Biochemist: The target is a DUF4351 domain-containing protein from Cyanophyceae, possibly just one domain of it.

Target sequence: MPLLSRMEERGLQQGVERGTRQTRQSDIIRILQIRFETVPPELINAINSLEDISELQNLIVTSVTTNSLADFGQILSQNRNSDGSV

Starting minibinder: ESEEAINILLQNLFFRKMLESAMKKLYKMYKANNGEDDDDDDDDEEGGGAQKISKKTYKKTKKILYKILKRQEKIAIKAIKALQ

Computed backbone of the complex, before any changes:
């Protein structure tokens, strides 16, 4: 029975998604800590609440290029309310 | 299920391009601060006024970006193996 192969593919997907999400969240926070030294807990919580890997990857780029934590936080709020603004 | 592996590979390609762009921008920010002008910055226009960063911040941030790229490569290899 190829039960093992189905479990392997499911494990790959789950492991990649979970690991990637957690790693991206940590990468964002670490880059911000390096650039700005202190990251407010509210921002850390918001980053850790994001589950969309594509948005997390965009935020890694943003954390490198942003001018300030305030600017980064505004971008993050816009992403969390992606259906809000017209 | 092979489609999941292909989707992972596509996401990795997009992210790799984004990371390469971020590394280029990071270098411009560093160059602006340190006056190391050794070039014809002909790859421009993407971010007008680049923010300056210290050498220490540049080095540490670049190291993290490179580490992210290496992790991405491992994920891609795993996904390729799942397709084989």
């Amino acid at each position: 029975m190829p039960l093992l192969s189905r479990m392997e593919e499911r494990g790959l997907q789950q492991g990649v998604e979970r690991g990637t999400r957690q790693t991206r969240q940590s990468d964002i926070i670490r880059i911000l800590q390096i650039r700005f030294e202190t990251v407010p807990p509210e921002l850390i919580n918001a980053i850790n609440s994001l589950e969309d890997i594509s948005e997390l990857q965009n935020l890694i780029v943003t954390s490198v290029t942003t001018n300030s934590l305030a600017d980064f936080g505004q971008i993050l709020s816009q992403n969390r309310n992606s259906d809000g603004s017209v | 299920e092979s489609e999941e592996a292909i989707n992972i590979l596509l996401q990795n390609l997009f992210f790799r391009k984004m990371l390469e762009s971020a590394m280029k921008k990071l270098y411009k920010m560093y160059k602006a601060n340190n006056g190391e002008d050794d070039d014809d910055d002909d790859d421009d226009e993407e971010g007008g006024g680049a923010q300056k960063i210290s050498k220490k911040t540049y080095k540490k941030t670049k190291k993290i970006l490179y580490k992210i790229l290496k992790r991405q490569e491992k994920i891609a290899i795993k996904a390729i193996k799942a397709l084989q």

Structural biologist: Every structure and outcome here is a computed prediction, not a laboratory measurement.

Biochemist: The first candidate carries F15M and K25L. Binder F15 packs against target R24, Q57 and I60, and K25 against target T65.

Structural biologist: The modelled interface deteriorates. L25 keeps T65, but M15 loses I60. A flexible methionine may fill that site less well than a ring, though either mutation could be responsible.

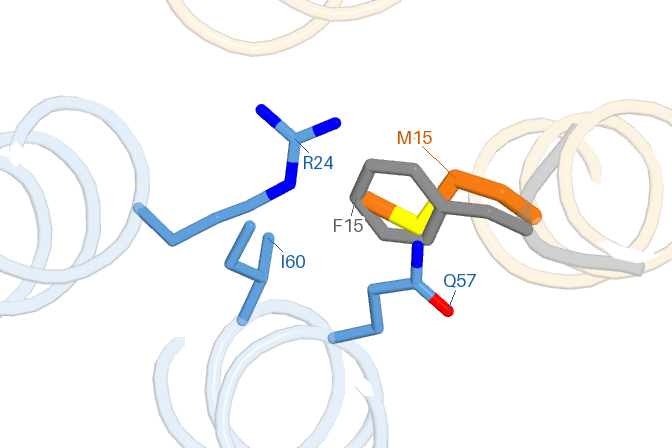
F15M beside target R24, Q57 and I60, with the old side chain gray, the new one orange and target residues blue. Each close-up shows one of several predicted models, with close polar atoms joined by dashes; the text goes by what most predictions agree on, which may be fewer bonds.

Biochemist: What about E1N with T57F? Binder E1 has no steady contact, and T57 rests on target R35.

Structural biologist: It is predicted to bind worse. N1 grazes target E9, F57 hardly reaches R35, and binder I68 loses target I60. Perhaps the ring fits poorly where threonine sat.

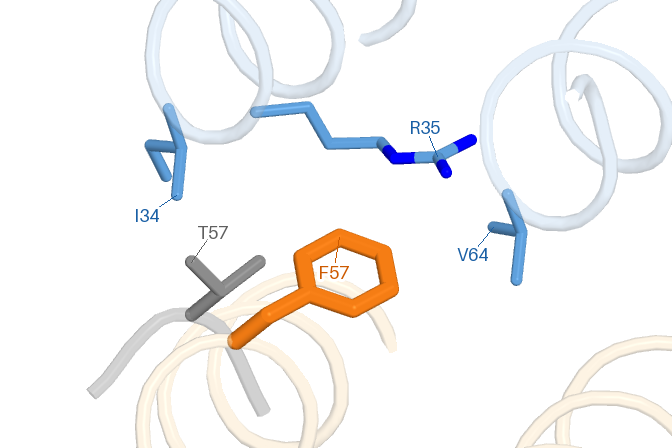
T57F with target I34, R35 and V64.

Biochemist: Next come M18V and I68V. M18 touches target N58 and V61, while I68 touches target D27 and I60.

Structural biologist: Computed binding goes down. V18 keeps only V61, and V68 only D27. Both side chains are shorter, so lost packing is a plausible cause.

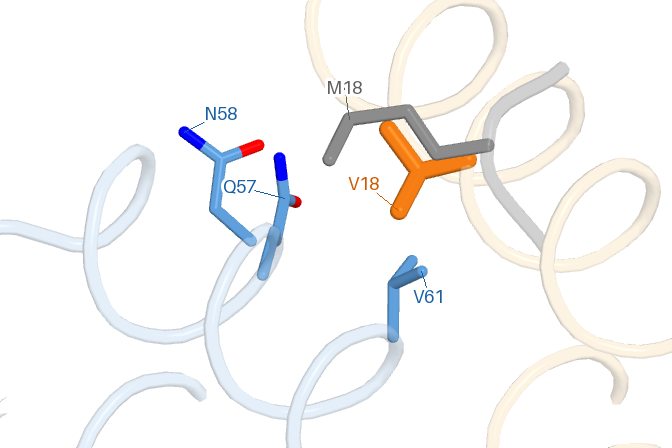
M18V with target Q57, N58 and V61.

Biochemist: And A22V with I64L? A22 sits on target V61, and I64 on target R30, I31 and I34.

Structural biologist: They are predicted to be tolerated, without gain. Binder L64 keeps the same partners and V22 adds target V64, but packing on target N58, I60 and N67 disappears, possibly offsetting that.

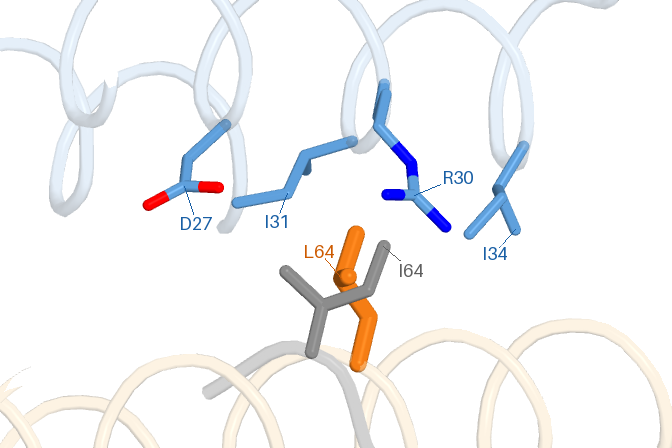
I64L with target D27, R30, I31 and I34.

Biochemist: Now S2R and L26Y. S2 has no steady partner, and L26 packs on target V64.

Structural biologist: The prediction hardly moves. R2 stays unengaged, while Y26 retains V64 and reaches target R35. There seems to be room for a ring, but no clear reward.

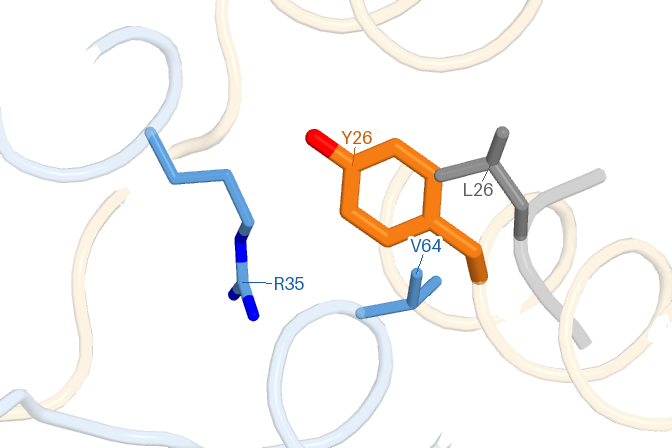
L26Y with target R35 and V64.

Biochemist: E1D and A82R replace binder residues that both lack steady target contacts.

Structural biologist: Computed binding stays level. Neither replacement finds a partner, which probably explains it.

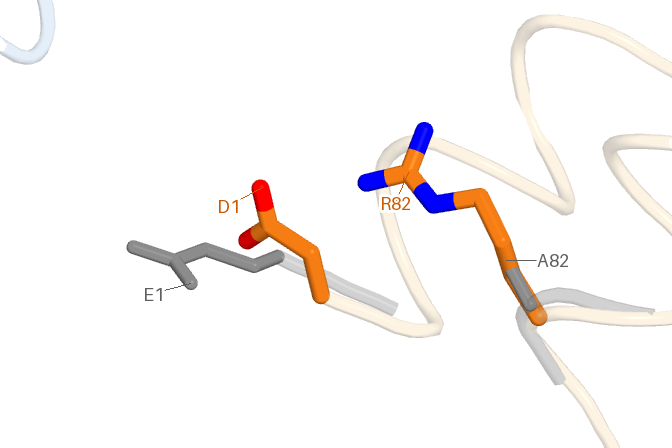
E1D and A82R, with the old binder laid onto the new pose and no target residue near enough to draw.

Biochemist: How about E1Q, again at that free end, with K60I, where the lysine lies against target I34?

Structural biologist: It roughly ties with the parent. Q1 makes no steady contact, and binder I60 still packs on I34. That contact presumably uses the lysine's hydrocarbon stem rather than its charge.

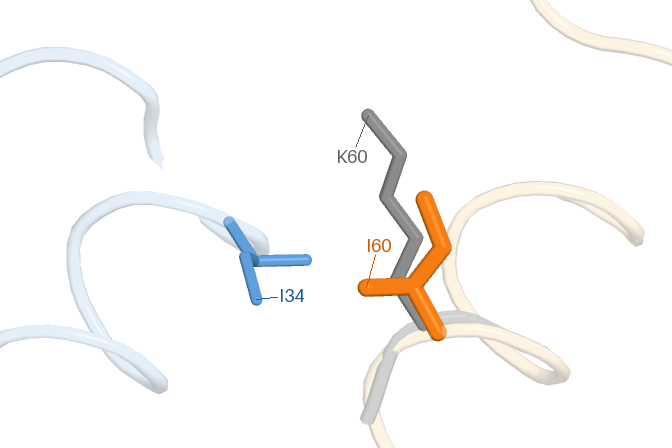
K60I with target I34.

Biochemist: Then L26R and K60E, at the positions touching target V64 and I34 respectively?

Structural biologist: They are predicted to be severely damaging. No reliable pose emerges, so there are no new contacts to read. Arginine may be unwelcome beside hydrophobic V64 and positive R35, or glutamate's charge, on a shorter stem than lysine's, may suit I34 poorly.

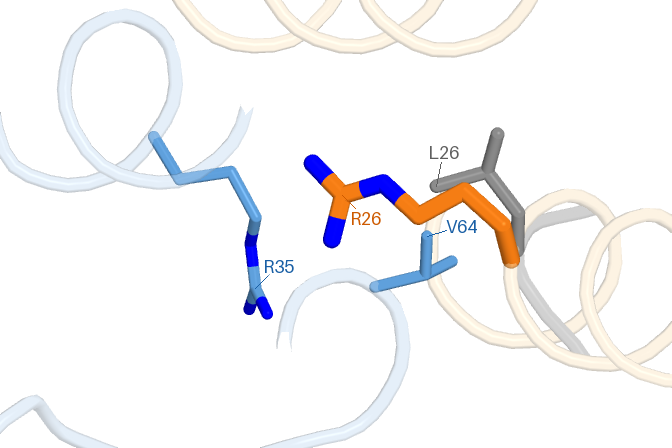
L26R with target R35 and V64.

Biochemist: Next, T57L and I68Y. T57 contacts target R35, and I68 contacts target D27 and I60.

Structural biologist: This candidate is far inferior by the score, and its placement on the target is uncertain. Tyrosine might crowd the space isoleucine fills, but T57L could also contribute.

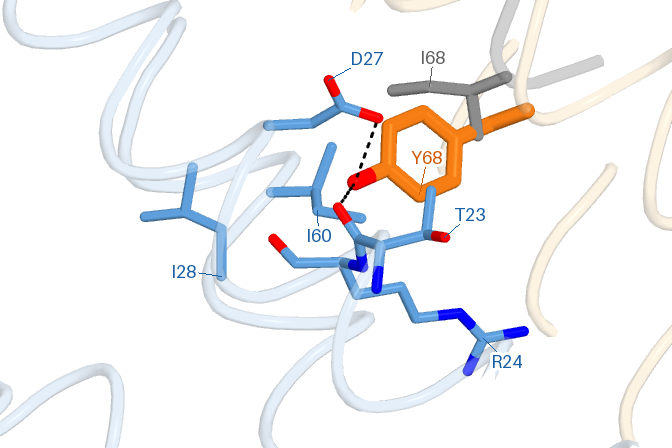
I68Y with target T23, R24, D27, I28 and I60.

Biochemist: What of E4Y and K25M? E4 hydrogen-bonds to target Q13, and K25 leans on target T65.

Structural biologist: The modelled interface is about as good as before. Y4 packs on Q13 instead of hydrogen-bonding, and M25 keeps T65. Neither original charge appears essential. The parent is still the starting design.

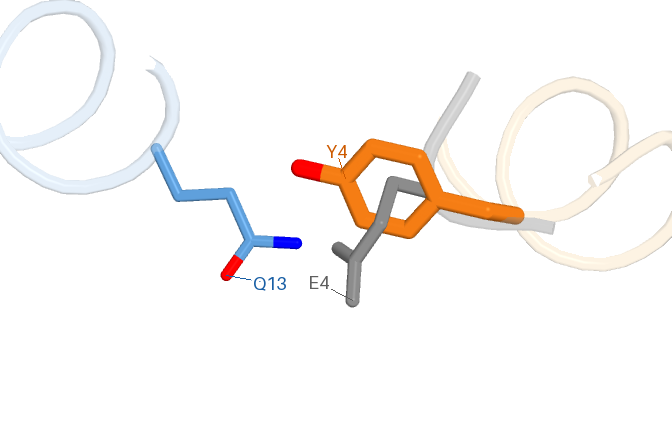
E4Y with target Q13, the old binder laid onto the new pose.

Biochemist: Now E4L with M18V, replacing the hydrogen-bond partner of target Q13 and the methionine on target N58 and V61.

Structural biologist: The modelled interface improves, and this becomes the parent. L4 packs on target L12, Q13 and V16, while V18 shifts to target Q57. Binder K25 gains target V61 and M29 gains target T65, although binder I64, I68 and Q72 lose contacts with target I31, I60 and R24 respectively. Leucine plausibly suits the hydrophobic patch around Q13 better than glutamate does. Since M18V also appeared in an inferior candidate, I suspect E4L, but neither is tested alone.

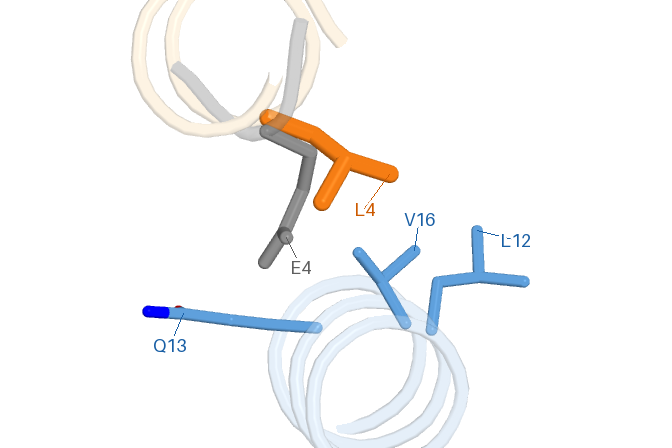
E4L with target L12, Q13 and V16, the old binder laid onto the new pose.

Biochemist: On that parent, what do E1S and F14H do? E1 now brushes target E9, and F14 has no steady contact.

Structural biologist: Computed binding goes up, and both are carried forward. S1 still only brushes E9, and H14 just reaches target Q57. Removing a negative charge near E9 or an exposed hydrophobic ring might help, but such faint contacts don't explain the gain.

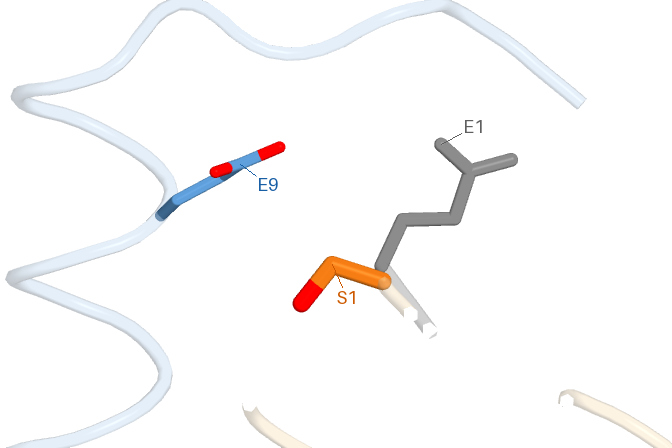
E1S with target E9.

Biochemist: F15M returns, with A50V. F15 still packs on target R24, Q57 and I60, and loop residue A50 skims target N67.

Structural biologist: This time there is no clear predicted change. M15 keeps all those partners, V50 loses N67, and binder V18 gains target I60. Methionine can apparently serve here, so the earlier decline may reflect K25L or the different parent.

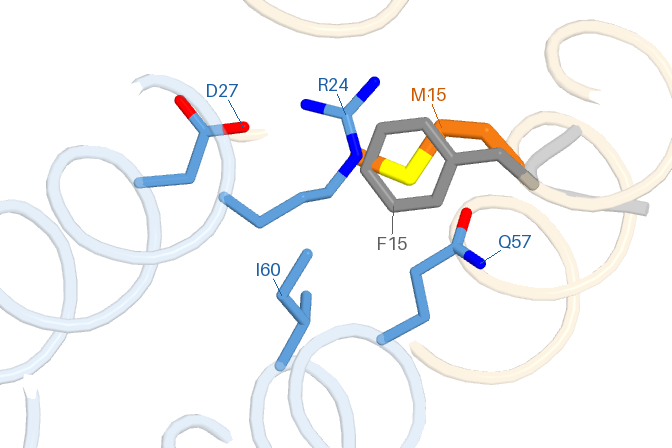
F15M with target R24, D27, Q57 and I60.

Biochemist: And K25R with Q51E? K25 lies across target V61 and T65, while Q51 only skims target N67.

Structural biologist: The pair is predicted to be tolerated, so the parent stays. R25 keeps T65 but not V61, and E51 has no steady partner. The lost contacts seem to matter little.

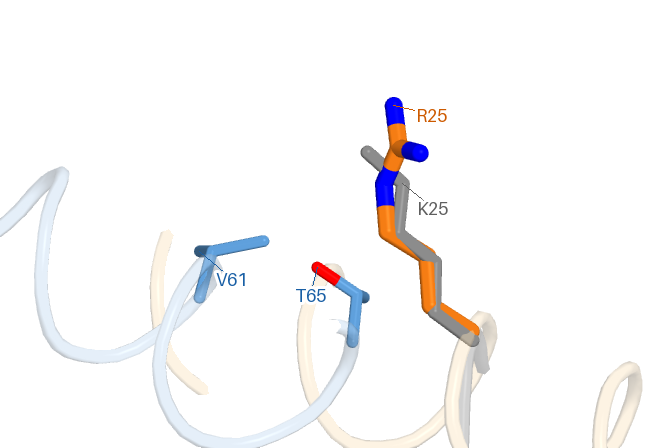
K25R with target V61 and T65.

Biochemist: Next are L4H and R71H. In this parent L4 packs on target Q13 and V16. R71 rests on target T23 and forms a salt bridge with target D27, close to the like charge of target R24.

Structural biologist: That is predicted to bind worse. H4 packs on and hydrogen-bonds to Q13 but loses V16, as does binder I8. H71 touches target T20 and T23 and hydrogen-bonds to R24, without the salt bridge. The new hydrogen bonds may not repay the lost hydrophobic packing or charge pairing.

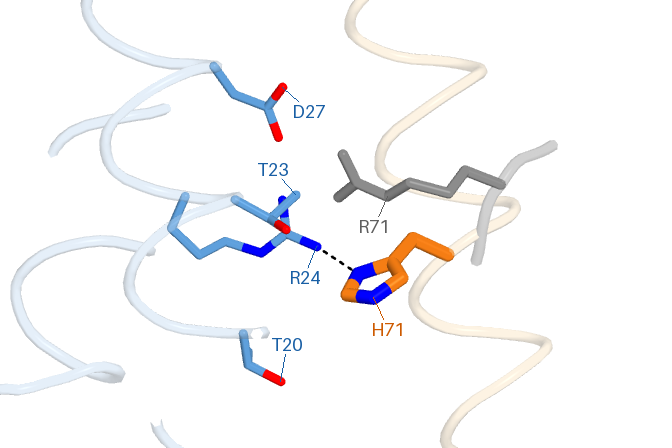
R71H with target T20, T23, R24 and D27.

Biochemist: What about F15Y and R71K? F15 has its packing on target R24, Q57 and I60, and R71 its contact with target T23 and bridge to D27.

Structural biologist: Computed binding is essentially unchanged. Y15 preserves the packing and adds a hydrogen bond to D27, while K71 loses steady contact altogether. Either the hydroxyl compensates or the salt bridge is dispensable. The latter would implicate L4H in the previous decline.

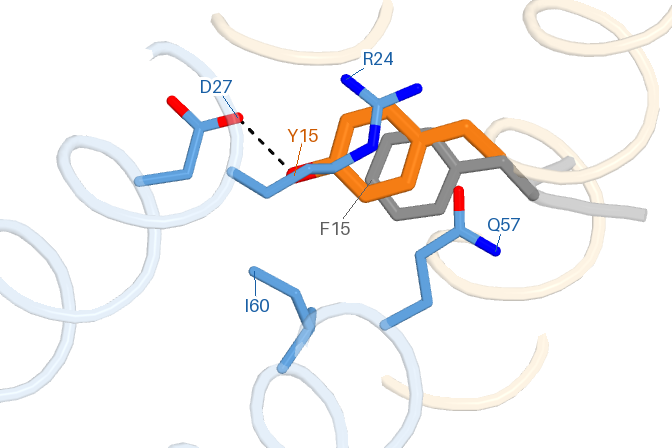
F15Y with target R24, D27, Q57 and I60.

Biochemist: Which design is best overall?

Structural biologist: The one carrying E1S, E4L, F14H and M18V. It is predicted to bind far better than the start, with a confidently modelled interface.

Final sequence: SSELAINILLQNLHFRKVLESAMKKLYKMYKANNGEDDDDDDDDEEGGGAQKISKKTYKKTKKILYKILKRQEKIAIKAIKALQ

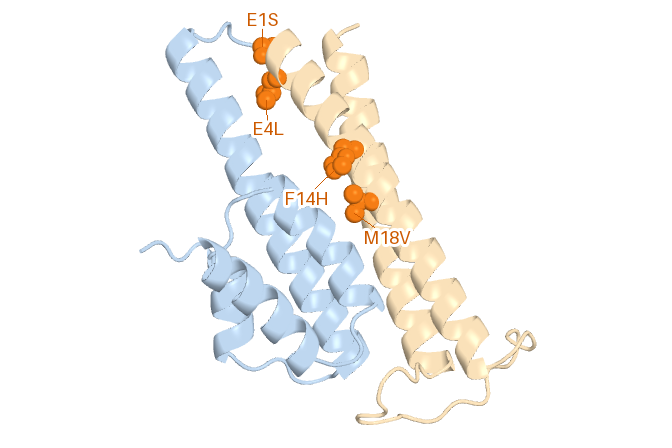
The final complex, with the target pale blue, the binder pale orange and side chains that differ from the start as orange spheres.

Biochemist: So what does this target want from a binder?

Structural biologist: The predictions favor mostly nonpolar packing from two helices, though paired mutations leave individual preferences tentative. On the first helix, they favor leucine at binder position 4 and isoleucine at 8, covering target V16. Position 15 takes phenylalanine, tyrosine or, in some settings, methionine against target R24, Q57 and I60. Small hydrophobic residues at 18 and 22, followed by long or hydrophobic side chains at 25, 26 and 29, cover the target's face from Q57 to T65.

On the second helix, they favor keeping T57 on target R35, a hydrocarbon surface at 60 and 64 against target I34, L65 on target V64, and I68 on target D27. Binder R71 pairs with D27, but may be replaceable.

The combinations to avoid most are L26R with K60E and T57L with I68Y. The predictions also counsel caution over histidine at 4 and 71 together, a ring at 57, and shortening 18 and 68 at once.